Researcher: The target is the heterokaryon incompatibility domain-containing protein from Zymoseptoria tritici, possibly a single domain of it: MWLLHVRTRELVHFMDDRSVIGKYAILSHTWEDEEVSFTNIKTSEAHDMMGYRKIDYTCRQAEADDLEYVWVDTCCINKDSSAELSESINSMYRWYYNAKICYA

The starting nanobody, numbered sequentially along the chain, is: QVQLQESGGGLVQPGGSLRLSCAASGDISSFNITGWYRQAPGHQRELVAVKLRSSEGLYTESVKGRFTISRDNARKMVYLQMNSLKPEDTAVYYCNALLASRGRSGLVLDLYWGQGTQVTVSS

Co-folded model of the target and the binder:
């Protein structure tokens, strides 16, 4: 499972998603047509994307709620790896269920 | 109470098509995540397709290019268009939905399942 660290804005990989039950917030919808992805989250170009405001808002809200991590579907799913994509599809409902808070 | 009910299953020859429907009823404001699962006799239930609120559908590899998930939020309907059906697609197909409701400290997510509809692909 990939989670976004709210302060560093870097993706962190967790081999066992049971280790993060109740330790992250999850964003449930997309705000913009231009989305920050797994591939571009670390780039300076991502910060200029309209969808980064969604990332920034989510991270700030999670930090205010005493959480270190967020999950956002556009940037926390590696669509370029068929193995990781399959894991994400099979696990996605569990990840929503195990989140501490879900933001709309 | 929220309820999900599948329909559209049946017997079809290899290479045929079916369209499954999943009707949601009850006090529903919106779908967040909707999906289709299937279970063949003697096998674990497996994910087929998932539709996120704002994105295209995501599919398991064995159905990619053949199946299409869609939904109609106004009618509270989720669909699975199944083309080029194969005998290995024979299973009970279940829809599910993750629905958001407002709690005291934020949104609360509840997962709902349908009862299932049988799809049989045989010559």
């Amino acid at each position: 499972m990939w989670l976004l660290h709210v302060r560093t804005r870097e993706l962190v990989h967790f081999m066992d998603d049971r280790s993060v039950i109740g330790k992250y917030a999850i964003l449930s919808h997309t705000w913009e047509d231009e989305e920050v992805s797994f591939t571009n989250i670390k780039t300076s170009e991502a910060h200029d994307m309209m969808g980064y405001r969604k990332i920034d808002y989510t991270c700030r809200q999670a930090e205010a709620d005493d959480l270190e991590y967020v999950w956002v579907d556009t940037c926390c799913i590696n669509k370029d790896s068929s193995a990781e994509l399959s894991e994400s599809i099979n696990s996605m409902y569990r990840w929503y269920y195990n989140a501490k808070i879900c933001y709309a | 109470q929220v309820q999900l009910q599948e329909s559209g299953g049946g017997l079809v020859q290899p290479g045929g098509s079916l369209r499954l429907s999943c009707a949601a009823s009850g006090d529903i404001s919106s779908f967040n995540i909707t999906g289709w699962y299937r279970q063949a006799p003697g096998h674990q239930r497996e994910l087929v397709a998932v539709k996120l609120r704002s994105s295209e559908g995501l599919y398991t590899e064995s159905v990619k290019g053949r199946f299409t998930i869609s939904r109609d939020n106004a009618r509270k309907m989720v669909y699975l268009q199944m083309n080029s059906l194969k005998p290995e697609d024979t299973a009970v197909y279940y829809c599910n939905a993750l629905l958001a409701s407002r709690g005291r400290s934020g949104l609360v997510l509840d997962l709902y399942w349908g009862q299932g509809t049988q799809v049989t692909v045989s010559s």

Modeller: All the structures and binding effects here are computed, and none are measured.

Researcher: What does R102->N do in the nanobody's CDR3?

Modeller: It is predicted to bind more tightly. Arginine has no lasting contact, whereas asparagine rests against target I101 and hydrogen-bonds to the backbone of target C102. A short amide probably suits this strand better than a long, flexible side chain. Binder N32, R53 and S54 also gain contacts, and this becomes the current lead.

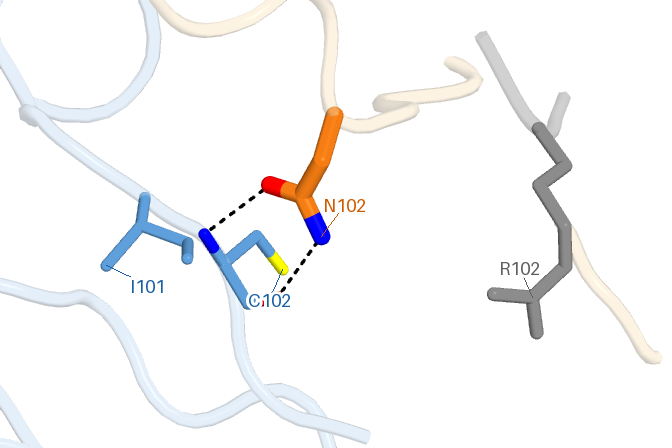
R102->N beside target I101 and C102, with the old side chain gray, the new one orange and target residues blue. In every panel, a dashed line is a polar contact in that particular model; the text follows the consensus of the predictions, so the two can differ.

Researcher: And I33->P in CDR1?

Modeller: The modelled interaction gets weaker. Isoleucine lies against the target's helical M92, Y93 and Y96, while proline misses Y93. Neighbouring binder N32 also loses its contacts, so proline's restricted backbone may unsettle the loop.

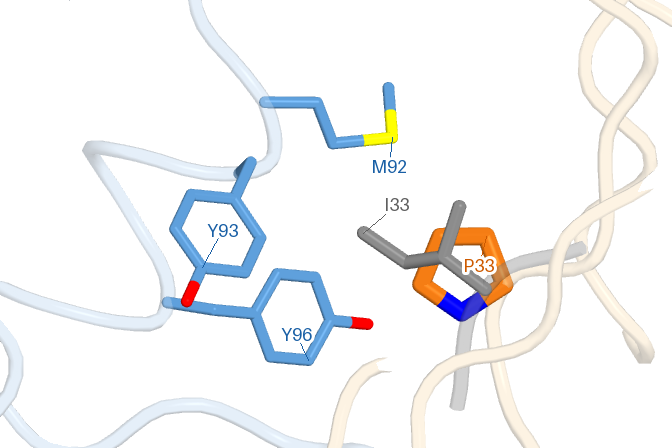
I33->P with target M92, Y93 and Y96.

Researcher: How does N96->K in CDR3 fare?

Modeller: That mutation is predicted to be harmful. Both residues touch target Y93, but asparagine hydrogen-bonds to it through its side chain, and with lysine the bond involves backbone instead. The short, neutral amide seems the better partner.

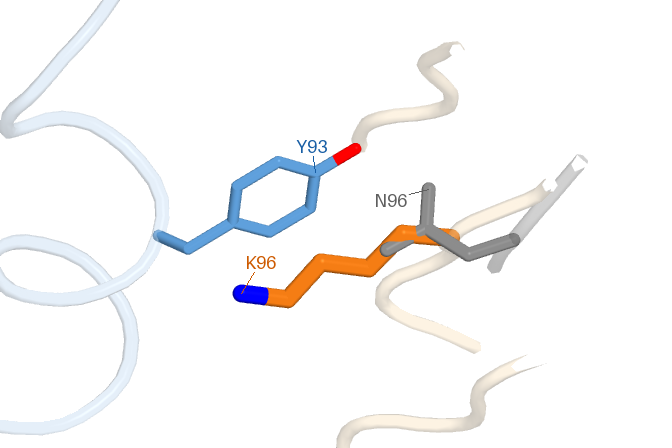
N96->K with target Y93.

Researcher: What about R53->S in CDR2?

Modeller: This candidate is predicted to bind more weakly. Arginine lies against target S28 and hydrogen-bonds to its backbone. Serine bonds to the backbone of target H29 instead, but probably covers too little of that loop.

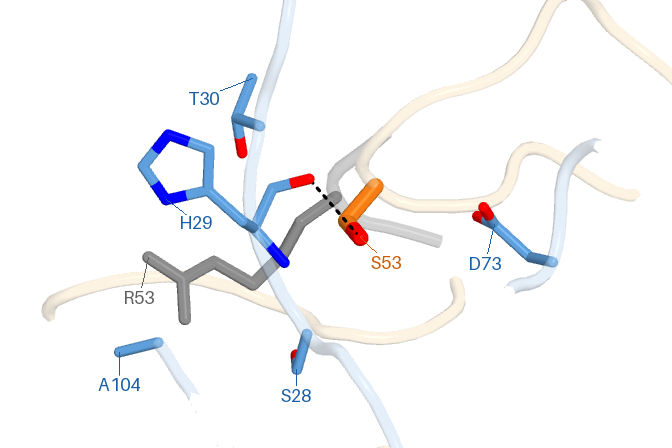
R53->S with target S28, H29, T30 and D73.

Researcher: Back in CDR1, what happens with N32->Y?

Modeller: The modelled interaction gets much weaker. Asparagine hydrogen-bonds to target S28 and touches target Y96. With tyrosine, no reliable binding arrangement emerges, so crowding by the ring is only a possible explanation.

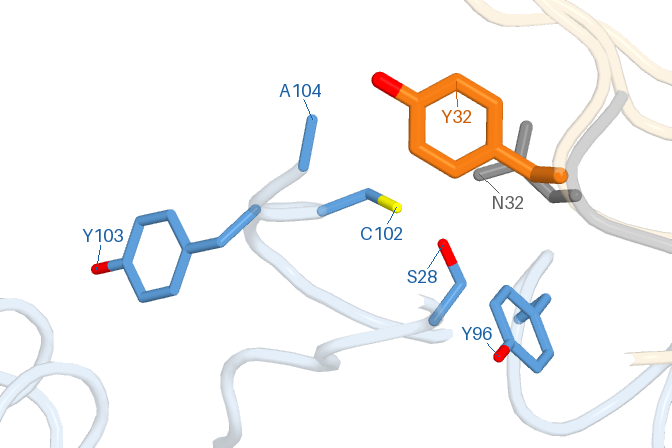
N32->Y with target S28, Y96 and C102.

Researcher: And L52->H in CDR2?

Modeller: It is predicted to be very harmful. Leucine sits against target D73 and M92, whereas the histidine candidate cannot be placed with any certainty. A polar aromatic ring may be a poor match for the space beside methionine.

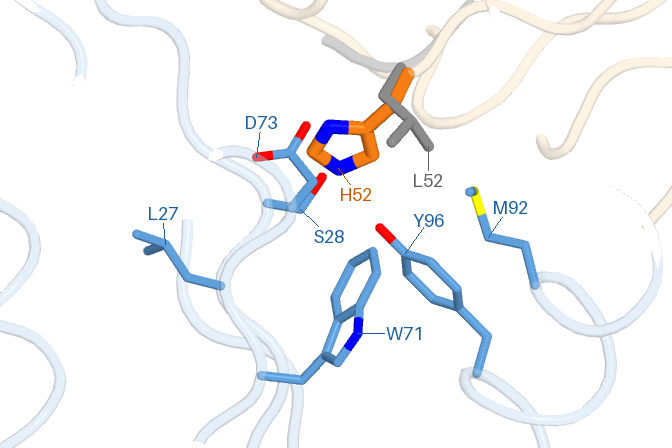
L52->H laid onto the earlier design's pose, with target D73 and M92.

Researcher: What does V50->W do, also in CDR2?

Modeller: The nanobody is predicted to bind more weakly. Valine only grazes target I89, while tryptophan reaches target I89, M92 and Y93. The added contact does not explain the loss, though such bulk might disturb how the neighbours sit.

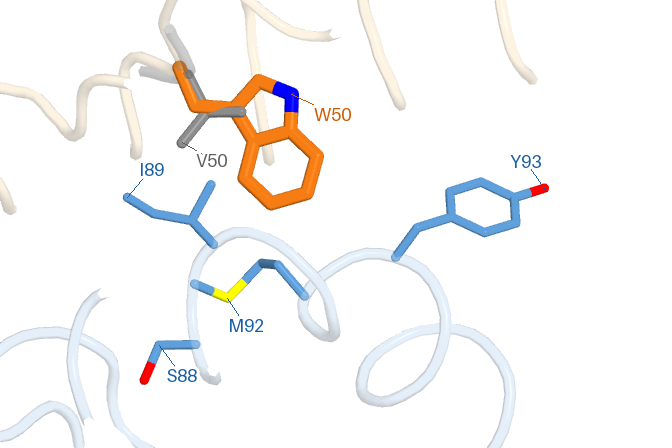
V50->W with target I89, M92 and Y93.

Researcher: How about L58->N in the same loop?

Modeller: The modelled interaction weakens. Both side chains touch target I89, and binder Y37 and V50 even gain contacts. My inference is that a small polar amide makes a poorer neighbour for isoleucine than leucine does.

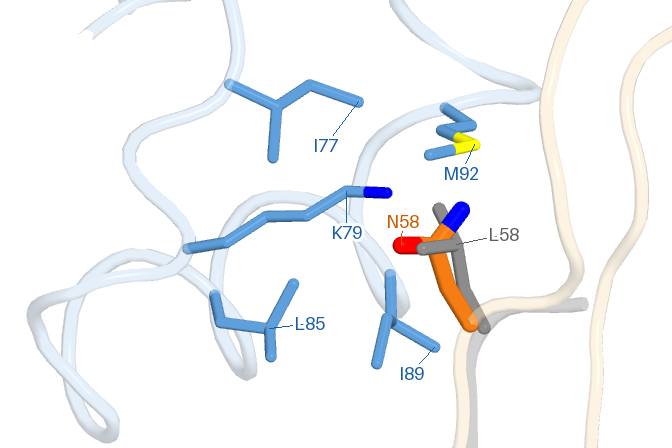
L58->N with target I77, L85 and I89.

Researcher: What if N32->D and L52->P come together?

Modeller: Together they are predicted to be helpful, giving a new current lead. Aspartate keeps asparagine's hydrogen bond to target S28 and its contact with target Y96. Proline, like leucine, meets target D73 and M92. Binder V50 settles against target I89 and Y93, and binder R53 adds a bond to target S28, although binder S54 loses one to target D73. Proline may help shape CDR2, but neither mutation can be credited alone.

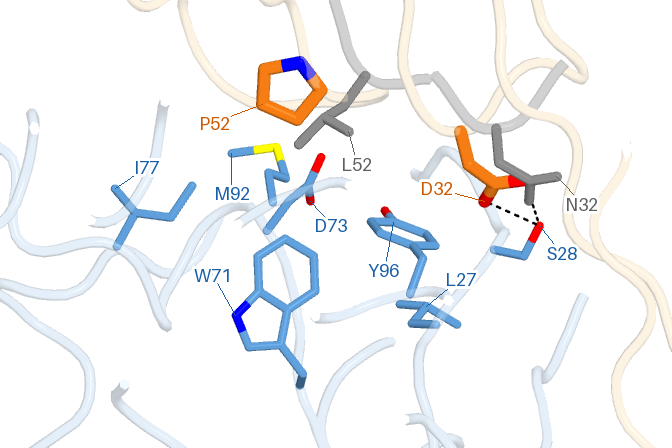
N32->D and L52->P with target S28, D73, M92 and Y96.

Researcher: On that background, what do I33->P and V50->L do?

Modeller: The pair is predicted to bind more weakly. Proline keeps isoleucine's partners this time, and leucine adds target M92 to valine's. However, binder D32 comes close to target D73, where the negative charges may repel, and binder S55 loses its hydrogen bond to target K79. The blame cannot be divided between the mutations.

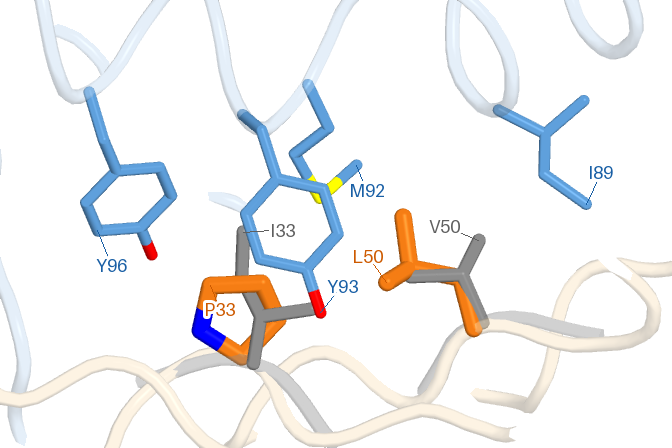
I33->P and V50->L with target I89, M92, Y93 and Y96.

Researcher: And L58->Y?

Modeller: It is predicted to be harmless, with about the same binding, so the lead keeps leucine. Where leucine touches target I89, tyrosine also spreads over target I77, K79, L85 and M92. Contacts from binder residues 53 to 55 rearrange, perhaps cancelling any benefit. There appears to be room for a ring here.

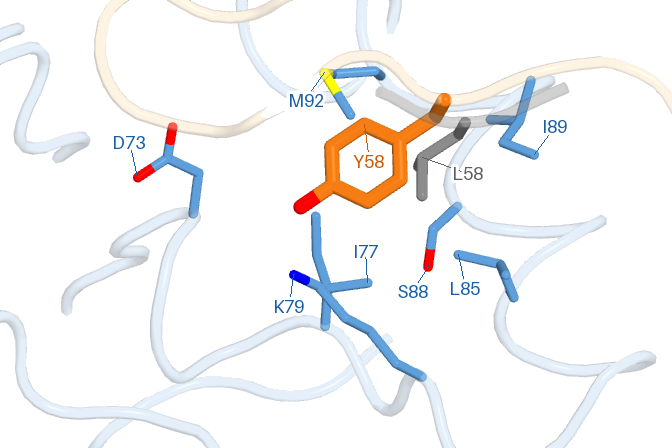
L58->Y with target I77, K79, L85, I89 and M92.

Researcher: What comes of R53->P?

Modeller: The modelled interaction gets weaker. In the current lead, arginine runs along target S28, H29 and T30, hydrogen-bonding to S28 and, through backbone, to target D73. Proline retains only the S28 contact and makes a backbone bond to T30. It probably lacks the reach and hydrogen-bond donors this loop favors.

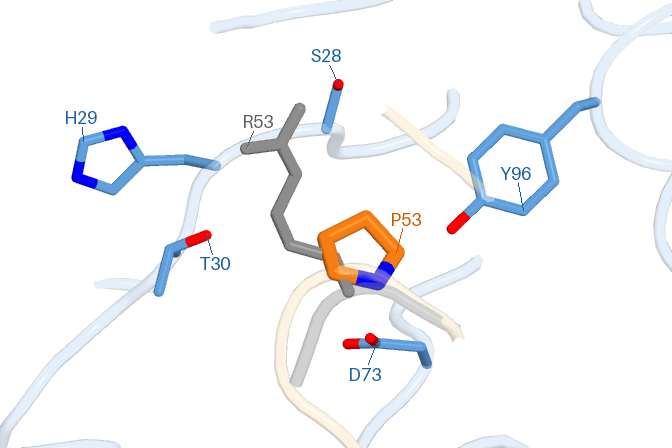
R53->P with target S28, H29, T30 and D73.

Researcher: In CDR3, what about A100->S?

Modeller: This candidate is predicted to bind far more weakly. Alanine rests on target C102, but serine finds no stable partner, and binder N102 loses its backbone hydrogen bond and its contact with target I101. The added hydroxyl may dislodge this stretch of CDR3 from the target strand.

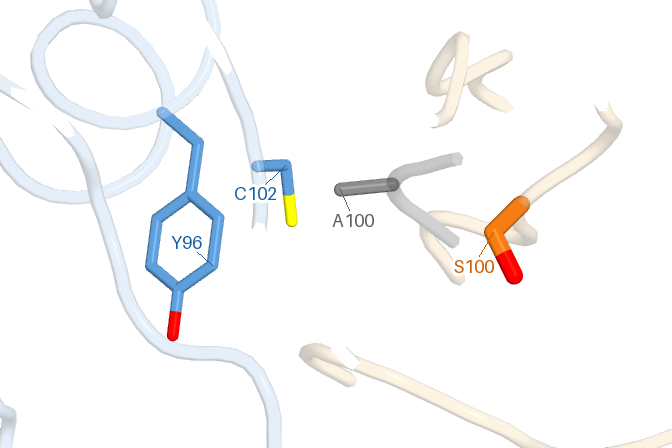
A100->S with target Y96 and C102.

Researcher: How do R53->Y and E56->Y fare together in CDR2?

Modeller: They are predicted to be harmful. Tyrosine at 53 keeps target T30 and the backbone bond to target D73, but gives up target S28 and H29. At 56, a salt bridge with target K79 becomes simple packing. Either loss could be responsible.

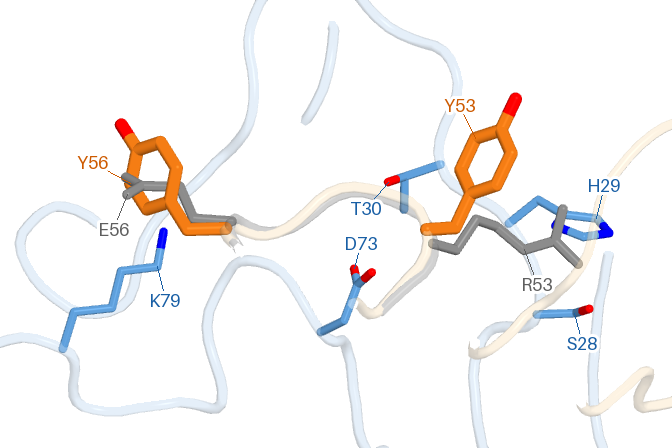
R53->Y and E56->Y with target S28, H29, T30, D73 and K79.

Researcher: And S54->K in CDR2 with N102->D in CDR3?

Modeller: The modelled interaction weakens. Lysine keeps serine's backbone bond to target D73, hydrogen-bonds to target T30 and touches target E35. Aspartate, though, hardly reaches target I101 and C102, and asparagine's bond is gone. Aspartate cannot normally donate a hydrogen bond to a backbone carbonyl, which may matter, but its effect is not isolated.

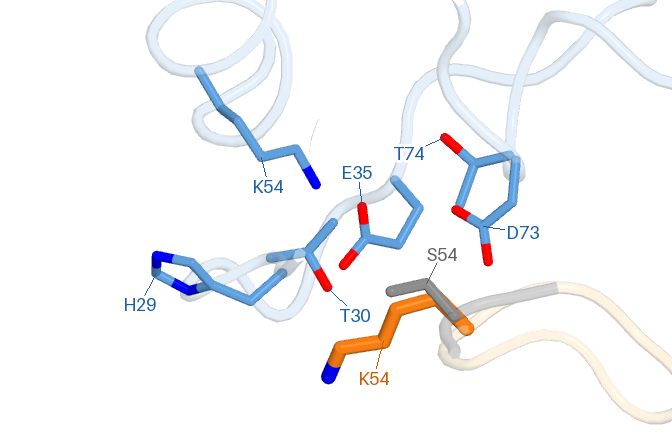
S54->K with target T30, E35 and D73.

Researcher: What does L109->V do in CDR3?

Modeller: It is predicted to bind more tightly and becomes the current lead. Leucine touches target Y96 and Y97, and valine only Y97. The contacts do not account for the gain, although a shorter, branched side chain might fit more comfortably.

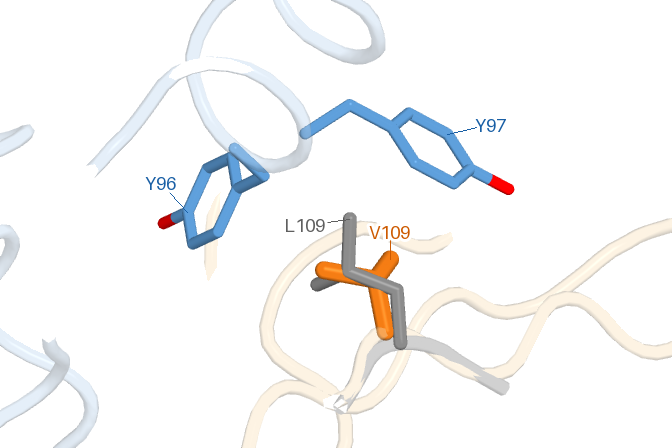
L109->V with target Y96 and Y97.

Researcher: What about S54->G with V109->P?

Modeller: That combination is predicted to be harmful. Proline touches target Y97 as valine does. Glycine trades serine's backbone bond to target D73 for one to target H29, and neighbouring binder R53 and S55 lose contacts, though S55 gains a bond to D73. Both mutations alter backbone flexibility, so either could be the cause.

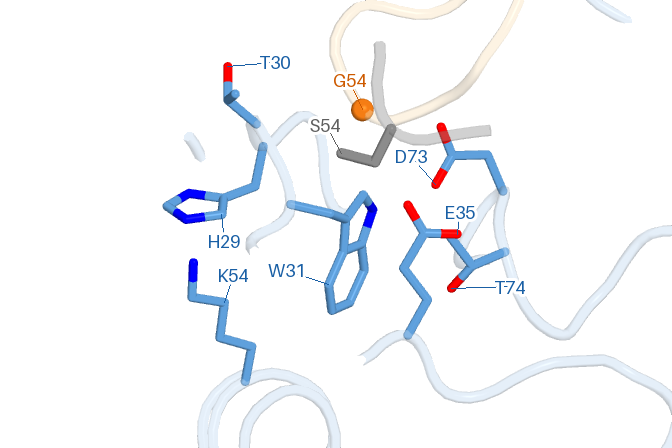
S54->G with target H29, T30 and D73.

Researcher: Which design comes out best overall?

Modeller: The one carrying R102->N, N32->D, L52->P and L109->V. It is predicted to bind far more tightly than the starting nanobody, with moderate confidence in its modelled interface. Its sequence is: QVQLQESGGGLVQPGGSLRLSCAASGDISSFDITGWYRQAPGHQRELVAVKPRSSEGLYTESVKGRFTISRDNARKMVYLQMNSLKPEDTAVYYCNALLASNGRSGLVVDLYWGQGTQVTVSS

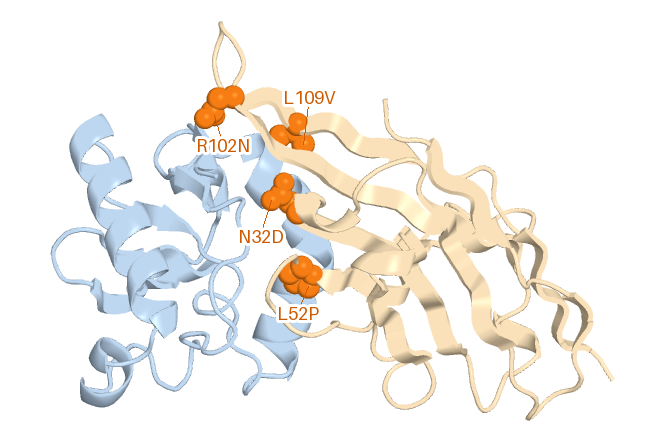
The final complex, with the target pale blue, the binder pale orange and side chains that differ from the start as orange spheres.

Researcher: What does this target want from a binder?

Modeller: The predictions favor modest-sized hydrophobic side chains over the target's helical I89, M92, Y93, Y96 and Y97. Binder I33, V50, P52, L58, L98, V109 and L111 supply them, alongside framework Y37 and L47, while binder N96 hydrogen-bonds to target Y93.

Around that patch, they favor well-placed polar groups: a short aspartate or asparagine at binder 32 for target S28, arginine at binder 53 along target S28 to T30, and possibly glutamate at binder 56 for target K79. Against target I101 and C102, they favor alanine at binder 100 and asparagine at binder 102.

In the binder, they argue most strongly against tyrosine at 32, histidine at 52 and serine at 100. They also disfavor proline at 33, tryptophan at 50, asparagine at 58, lysine at 96 and each replacement tried for R53. Touching more of the target does not by itself improve predicted binding.